Side-chain edits to a nanobody against a Rhipicephalus NTF2-related export protein

Target sequence: MAGLRGPDARFHQQADQATKAGEDFARLFYDTLEKRRHLLGNFFLDTANLVWNGNPYCTKEAIGRFYESLPACQTDVICADAQPFRGEFVQGQTAIHVVVAGQIKFSGKRWVPYTESFVLTAQDNVWKIAVDTFRFQEPAPM

Starting nanobody sequence: QVQLQESGGGLVQAGGSLRLSCAASGNISLSINTGWYRQAPGKEREFVAAIDMLGETKYADSVKGRFTISRDNAKNTVYLQMNSLKPEDTAVYYCASLLLEYWGQGTQVTVSS

In silico complex, binder last:
């Protein structure tokens, strides 16, 4: 059995880094959603897609406006997992998949469990969201 | 509140070295999209170096081979090692969390001839 070399070694180093960075990304995302929502659009590529509880939003601008329209909220991340992909999205580029399970409470409503996934990719050394899917795990509180 | 704090600037002779540090507070991990920029008097702020969340680095052509960006995740700190300094490197150096566009207050680097 050969040891890790070349692309495999680079992938494993990136996997270790991606795990920590993806978890940190998720925490920063929800902190921003709660406390600095006007900046949340910066997390998205210009061409990003969001599906939020079945409702599609395209482009950074539309996604930012959507998030600004939501009531104030609190989140509690229960767990987050992250791993890199290679060779499946873009030749010579790695994407990071982040999956979050948590609870969200909109002002005046009860806590509701949710799942959210992000696909991150780099643009000029800045990792941003290319695809975001959010789903309540119960009927929406609003 | 998020704050970024640069340190390590100062006066140095041409050909010398300095190491700048950037530390973050307020739940910002520097494991995500950190960069160094600089601004000389009367000039626009220009890119120097960046390190992304996978540890990949990018440098401005004017500093390649002389400057090295690195990160210590345990200390939540990003460094800029500047070697073979030239008078043209004189500037205020800023670190930035590029995703949220948070900037530090800057640290002065002066390279005398």
């Amino acid at each position: 059995m050969a040891g890790l070399r070349g692309p495999d070694a680079r992938f494993h180093q990136q996997a270790d880094q991606a795990t920590k960075a993806g978890e940190d990304f998720a925490r920063l995302f929800y902190d921003t959603l709660e406390k600095r929502r006007h900046l949340l659009g910066n997390f998205f590529l210009d061409t990003a897609n969001l599906v939020w509880n079945g409702n599609p939003y395209c482009t950074k601008e539309a996604i930012g406006r959507f998030y600004e329209s939501l009531p104030a909220c609190q989140t509690d991340v229960i767990c987050a997992d992250a791993q890199p992909f290679r060779g499946e999205f873009v030749q010579g580029q790695t994407a990071i998949h982040v999956v979050v399970a948590g609870q969200i409470k909109f002002s005046g409503k009860r806590w509701v469990p949710y799942t959210e996934s992000f696909v991150l990719t780099a643009q000029d050394n800045v990792w941003k969201i290319a695809v975001d899917t959010f789903r309540f795990q119960e009927p929406a509180p609003m | 509140q998020v704050q970024l704090q640069e340190s390590g600037g100062g006066l140095v002779q041409a050909g010398g070295s300095l190491r700048l540090s950037c530390a973050a507070s307020g739940n910002i991990s520097l494991s995500i999209n950190t960069g160094w920029y600089r601004q000389a008097p009367g000039k626009e702020r220009e890119f120097v170096a960046a390190i992304d969340m996978l540890g990949e680095t990018k440098y401005a052509d004017s500093v390649k081979g002389r400057f090295t960006i690195s990160r210590d995740n345990a200390k939540n700190t990003v460094y800029l090692q500047m070697n073979s300094l030239k008078p043209e490197d004189t500037a205020v150096y800023y670190c930035a969390s590029l995703l949220l566009e948070y900037w530090g207050q800057g640290t002065q680097v002066t390279v005398s001839s």

Numbering runs sequentially along each chain and follows no antibody scheme. The site combines target helices bearing A21, D24, F25, L28, L39 and F43, strands bearing T94, I96, V126 and W127, and loop residues including R36 and N125. The nanobody's CDR1 lies against target D24 and L28, CDR2 around target W127, and CDR3 over target F43.

All structures and binding effects here are computed, and however plausible, none has been measured. Each mutant is built from and compared with the working design, the best so far. Edited positions always belong to the nanobody.

1. The first mutant combines A50Q and M53Y in CDR2 with L99S in CDR3. A50 grazes target N125, M53 lies among target A21, I96, L120 and W127, and L99 contacts target F25, F43 and K128. The modelled interface deteriorates sharply, and no reliable binding pose emerges. Tyrosine may crowd the space that flexible methionine fills, and serine gives up hydrophobic surface, but the effects cannot be separated.

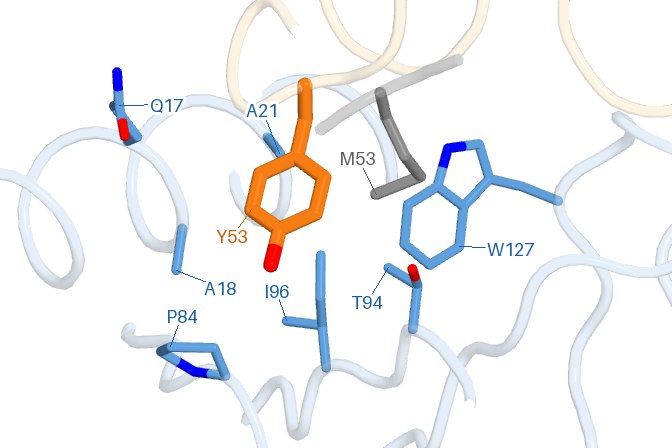
M53Y near target A21, I96 and W127, with the old side chain gray, the new one orange and target residues blue. Dashes in these pictures mark polar contacts in a single prediction; the discussion ignores those that don't recur across predictions.

2. A50T, G55D and E56R all fall in CDR2. A50 and G55 only brush target N125 and Q17, respectively, while E56 forms a salt bridge with target R10 and hydrogen bonds with Q14 and N125. The mutant comes out ahead in the prediction and becomes the working design. T50 now hydrogen-bonds to target N125, R56 trades target R10 and Q14 for a hydrogen bond to T94, and D55 makes no lasting contact. The new polar pairings plausibly outweigh the lost salt bridge, though no edit is tested alone.

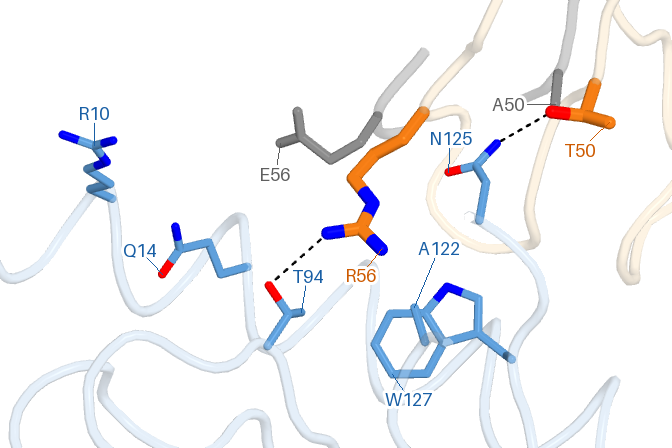
E56R and A50T with target R10, Q14, T94 and N125.

3. R56Y replaces the partner of target T94, L98I a residue at the edge of target V126, and Y102G a ring resting on target R36 and L39. The combination is predicted to be tolerated, without gain, and is not carried forward. Y56 retains only its backbone hydrogen bond to target N125, G102 loses contact, and I98 settles against target V126. Either the lost contacts matter little or gains elsewhere offset them.

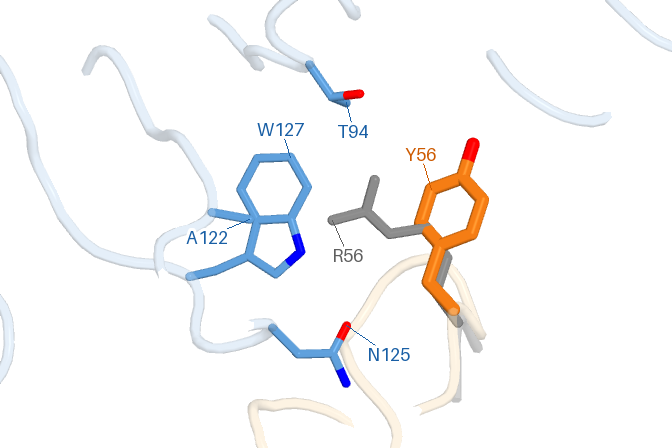
R56Y beside target T94, N125 and W127.

4. S31T, L54W and L100Y alter each CDR. S31 hydrogen-bonds to target D24, L54 sits against target Q17, I96 and W127, and L100 against target L39 and F43. The edits are expected to reduce affinity greatly. T31 loses the hydrogen bond, W54 extends to target Q14 and P84, and Y100 leaves target L39 to hydrogen-bond with T32. Nanobody I32 and M53 also lose hydrophobic contacts, suggesting that the larger rings disturb the surrounding fit.

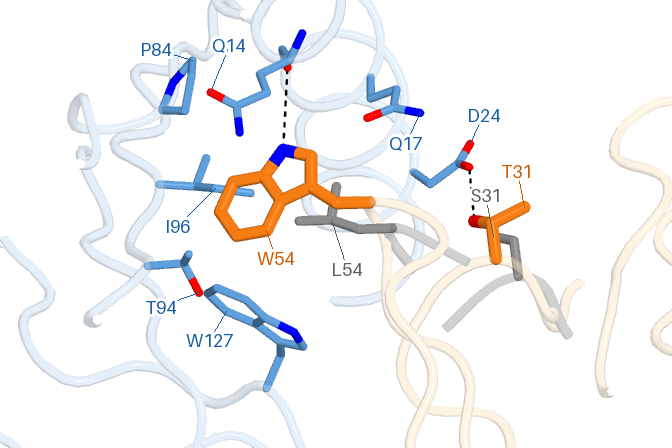
L54W and S31T with target Q17, D24, I96 and W127.

5. This mutant carries N27H, D52Q and Y102N. N27 skims target D31 and K35, D52 lies against target N125 and hydrogen-bonds to W127, and Y102 covers target R36 and L39. It falls far behind in the prediction. H27 remains marginal and N102 disengages. Q52 keeps the bond to target W127 and adds one to the N125 backbone, but T50 loses its bond to target N125 and L54 slips off target W127. The longer glutamine may displace its neighbours.

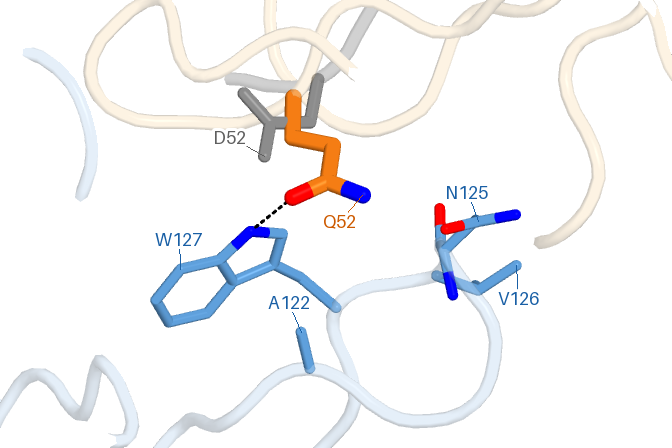
D52Q next to target N125, V126 and W127.

6. I28Y changes a contact with target L28, while N33S and D52L change residues that hydrogen-bond to the backbone and side chain of target W127, respectively. The set is predicted to be severely damaging. Y28 still meets target L28, and S33 keeps the backbone bond but otherwise withdraws from target W127. L52 cannot hydrogen-bond through its side chain, and T50 and L54 lose the same contacts as in mutant 5. That repetition suggests that aspartate at 52 helps position CDR2.

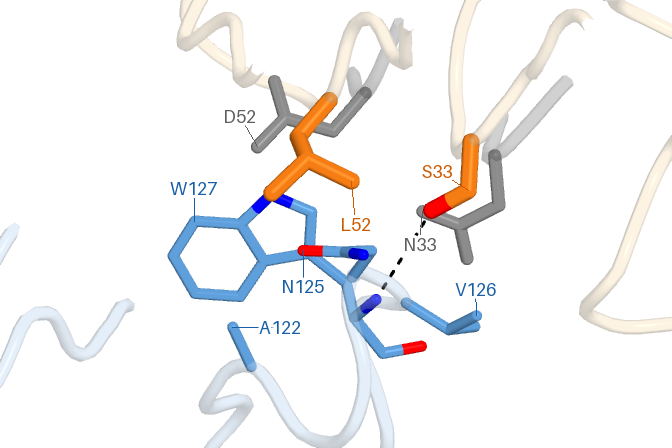
N33S and D52L beside target N125, V126 and W127.

7. G26I, L54W, L98R and Y102R come together. G26 has no steady partner, L54 contacts target Q17, I96 and W127, L98 grazes target V126, and Y102 meets target R36 and L39. The modelled interface deteriorates drastically, leaving no dependable pose. Tryptophan may again be too bulky at 54, and the arginines bring positive charge toward target V126 and R36, but the cause is unresolved.

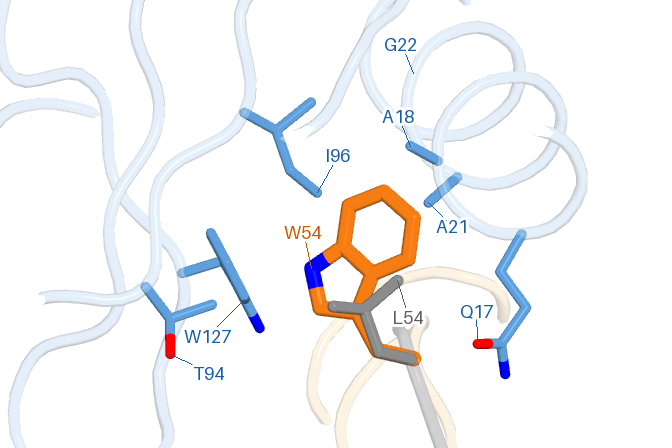
L54W, overlaid on the working design's pose, near target Q17, A21, I96 and W127.

8. E101K alone reverses the charge of a CDR3 residue that just reaches target N42. Predicted affinity is essentially unchanged, and the working design stays. K101 makes fuller contact with target N42 but approaches the like-charged target K60, so the effects may cancel.

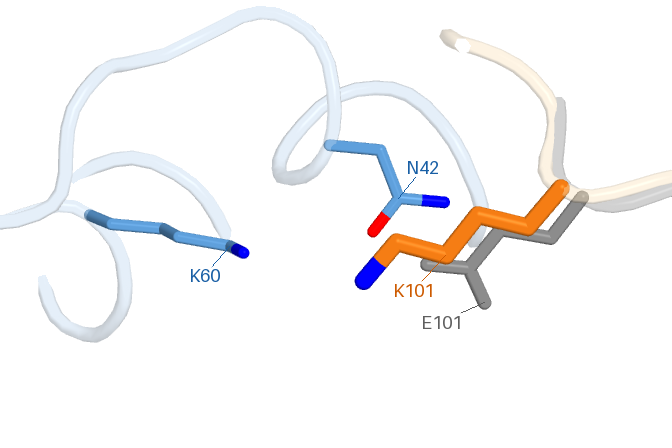
E101K with target N42 and K60.

9. I32P, L99I and L100T address the helical surface. I32 touches target D24, F25 and L28; L99 touches target F43 and K128, with a backbone hydrogen bond to N42; and L100 touches target L39 and F43. The mutant comes out behind in the prediction. P32 retains only target F25, I99 only target F43, and T100 swaps target L39 for L28. Thinner hydrophobic coverage is a likely explanation.

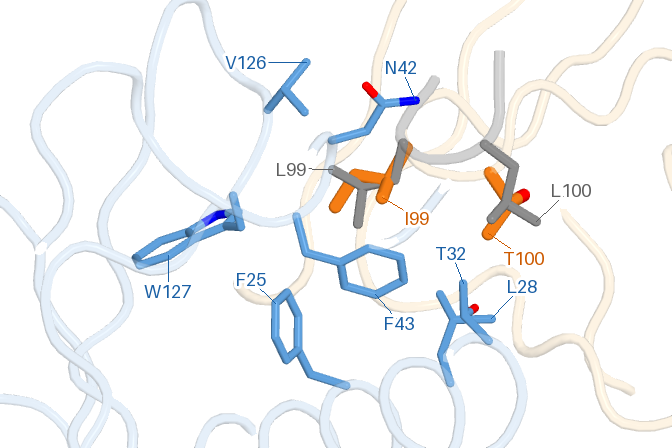
L99I and L100T near target F25, L28, N42 and F43.

10. L54R, T57I and L98F replace the leucine against target Q17, I96 and W127 and residues on the fringes of target N125 and V126. A steep loss of affinity is predicted, and no pose can be assigned with confidence. A long, charged arginine probably suits the largely hydrophobic surroundings of 54 poorly, although the other edits may contribute.

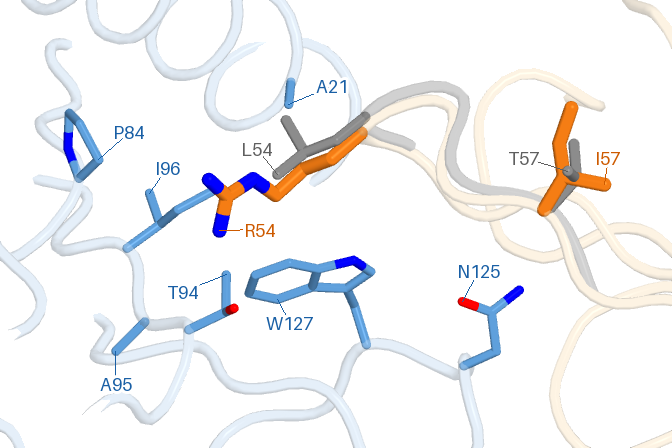
L54R and T57I, overlaid on the working design's pose, with target I96, N125 and W127.

11. I32V removes one carbon from the CDR1 side chain facing target D24, F25 and L28. The modelled interface improves, and this mutant becomes the working design. V32 keeps the same partners, while nanobody L100 gains contact with target T32. The contacts do not fully explain the benefit, but valine may let the nanobody sit more comfortably against the helix.

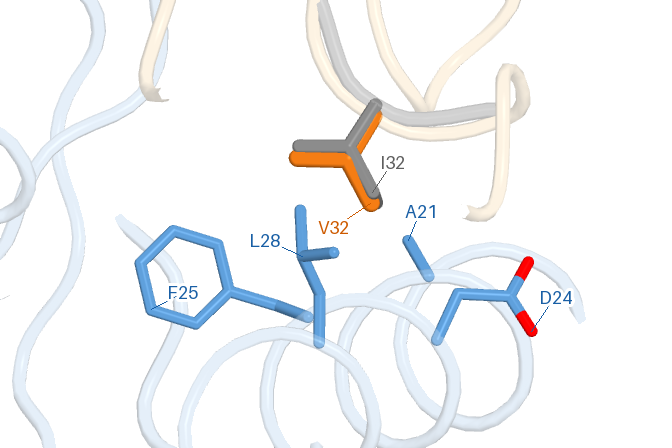
I32V against target D24, F25 and L28.

12. S31A and K58R accompany the return of L98I and E101K. S31 hydrogen-bonds to target D24, K58 rests on target N125, and L98 and E101 graze target V126 and N42, respectively. The combination is predicted to be advantageous, and all four edits are carried forward. A31 stays against target D24 without the hydrogen bond, R58 adds a bond to the backbone of target D124, and I98 and K101 engage their partners more fully. Arginine's reach and hydrogen-bond donors offer a plausible explanation, since L98I and E101K appeared earlier in neutral mutants, but S31A could also matter.

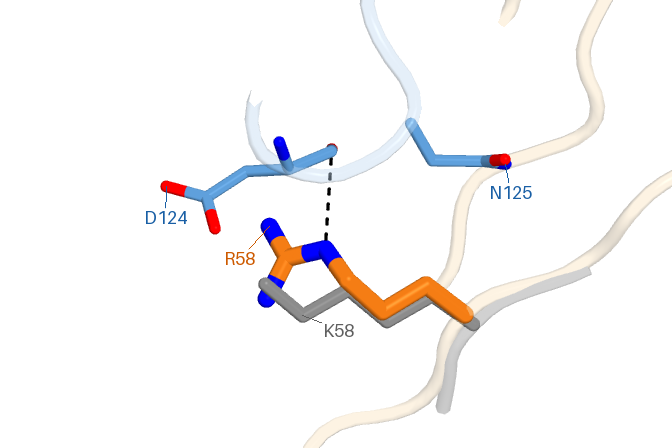
K58R beside target D124 and N125.

13. M53I, K101R and Y102D are applied next. M53 now contacts target A21, F25 and W127, K101 contacts target N42, and Y102 target R36 and L39. These edits are expected to reduce affinity. R101 hydrogen-bonds to target N42 but lies near target K60, and D102 forms a salt bridge with target R36 while leaving L39. I53 no longer reaches target F25. The polar gains apparently fail to repay the lost hydrophobic contacts.

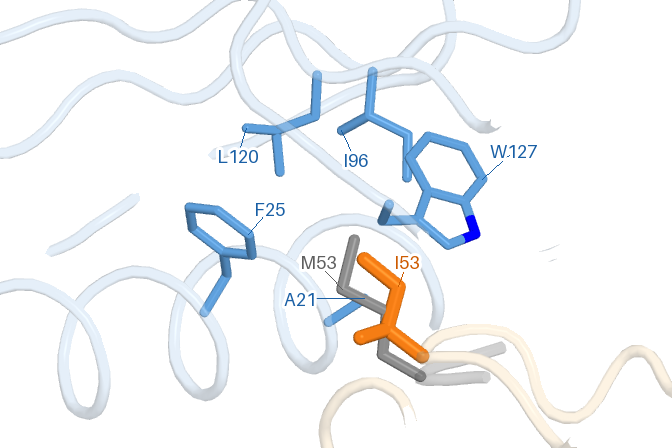
M53I among target A21, F25, I96 and W127.

14. T34A and L99I join the reversions T50A and R58K. T34 has no stable target contact, T50 and R58 hydrogen-bond to target N125 and D124, respectively, and L99 lies against target F25, F43 and K128. The modelled interface deteriorates. The hydrogen bonds from 50 and 58 disappear, I99 trades target F25 and K128 for V126, and nanobody N33 loses its hold on target W127. A looser grip along target D124 to W127 probably contributes.

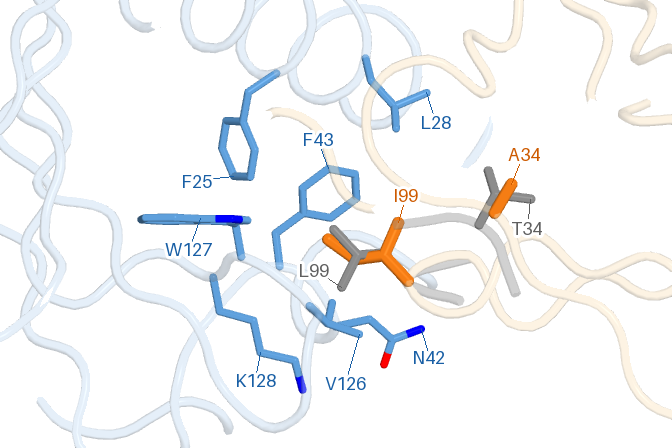
L99I and T34A with target F25, F43, V126 and K128.

15. This mutant introduces T50I, L54M, L99N and Y102K. T50 hydrogen-bonds to target N125, L54 contacts target Q17, A21, I96 and W127, L99 spans target F25, F43 and K128, and Y102 meets target R36 and L39. It ends up behind in the prediction. I50 touches target N125 without bonding, M54 shifts from target A21 to A18, and K102 nearly disengages. N99 bonds to the backbone of target W127 but abandons F25 and K128. A poorer match of polarity at 50 and 99 may be responsible.

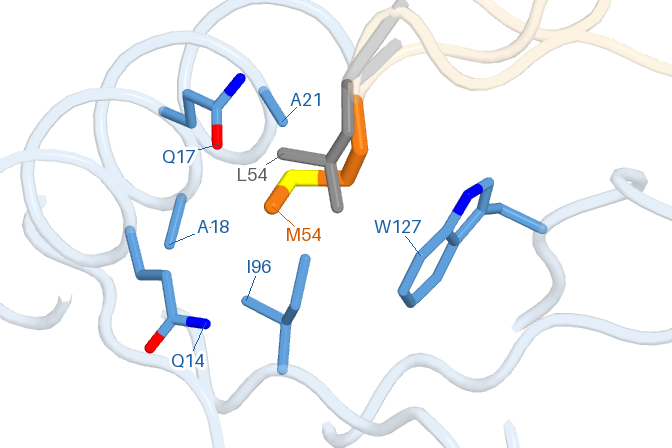
L54M near target Q17, A18, A21, I96 and W127.

16. N27D and V32S in CDR1 are paired with T50M and L54F in CDR2. N27 skims target D31 and K35, V32 contacts target D24, F25 and L28, T50 bonds to target N125, and L54 adjoins target I96 and W127. The result is predicted to be highly damaging, with no credible pose. Lost hydrophobicity at 32, lost hydrogen bonding at 50 and a ring at 54 are all possible causes.

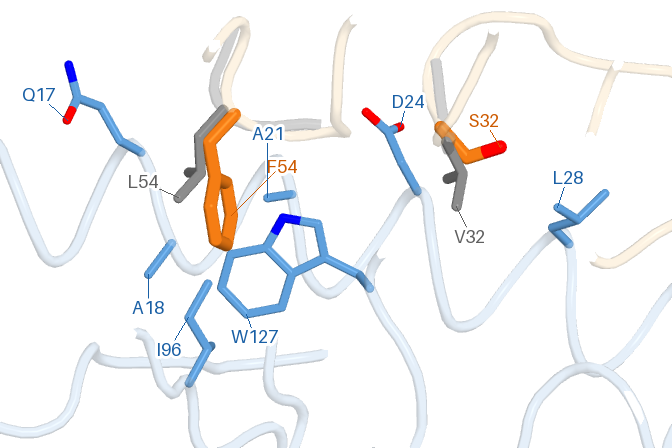
L54F and V32S, overlaid on the working design's pose, with target A21, D24, L28 and W127.

17. T50Y alone replaces the small residue hydrogen-bonded to target N125. It is expected to reduce affinity markedly. Y50 bonds to the backbone of target N125 and reaches V126, yet nanobody D52 and R56 lose interactions with target N125, and L54 leaves target A21. The ring appears to wedge CDR2 out of place.

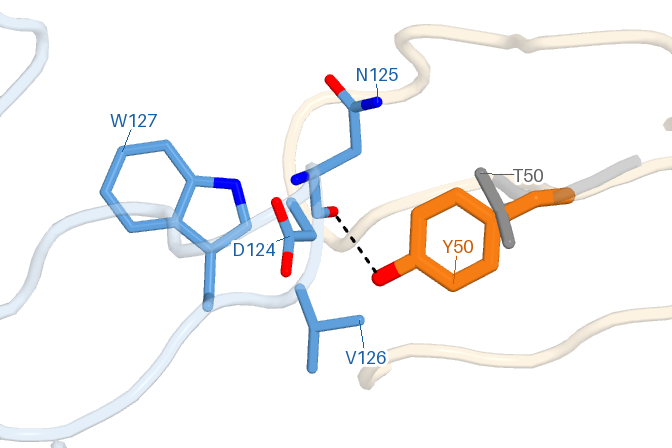
T50Y against target D124, N125, V126 and W127.

18. N27H, R56Y, L99F and Y102H are combined. N27 brushes target D31 and K35, R56 bonds to target T94 and N125, L99 contacts target F25, F43 and K128, and Y102 target R36 and L39. The mutant lands far behind in the prediction and yields no trustworthy pose. Because R56Y was tolerated in mutant 3, crowding by phenylalanine at 99 is a reasonable suspect, though the histidines cannot be excluded.

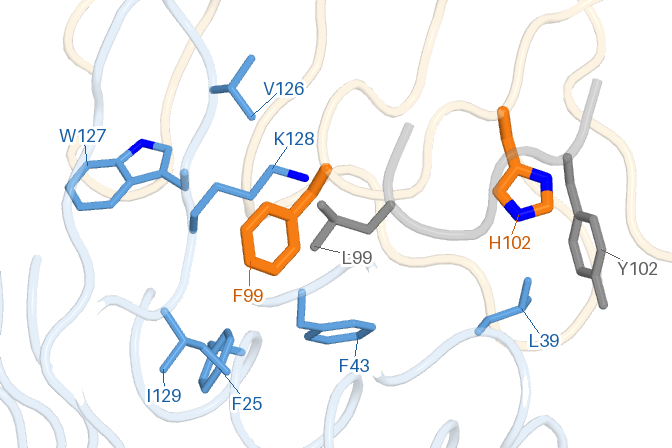
L99F and Y102H near target F25, L39, F43 and K128.

Mutant 12 is the best design overall, far ahead of the start in the prediction and with a confidently modelled interface. It carries S31A, I32V, A50T, G55D, E56R, K58R, L98I and E101K.

Final nanobody sequence: QVQLQESGGGLVQAGGSLRLSCAASGNISLAVNTGWYRQAPGKEREFVATIDMLDRTRYADSVKGRFTISRDNAKNTVYLQMNSLKPEDTAVYYCASILLKYWGQGTQVTVSS

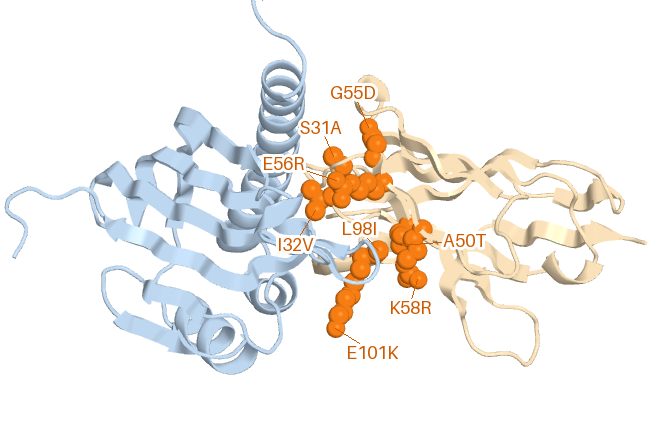
The final complex, with the target pale blue, the nanobody pale orange and side chains that differ from the start as orange spheres.

The predictions favor aliphatic side chains of moderate size on the target's hydrophobic surfaces: valine at nanobody position 32 against target F25 and L28, methionine at 53 and leucine at 54 around target A21 and W127, and leucines at 99 and 100 over target F43. Along target D124 to W127 they favor hydrogen-bonding residues of the right length, namely nanobody N33, T50, D52 and R58. Positions 56, 101 and 102 appear more permissive, and position 31 need not hydrogen-bond to target D24.

The predictions argue against aromatic rings at 50, 53, 54, 99 and 100, against replacing D52, and against trading hydrophobic contact for an extra polar bond. Among these warnings, only tyrosine at 50 is tested alone, and the rest are inferred from combined edits.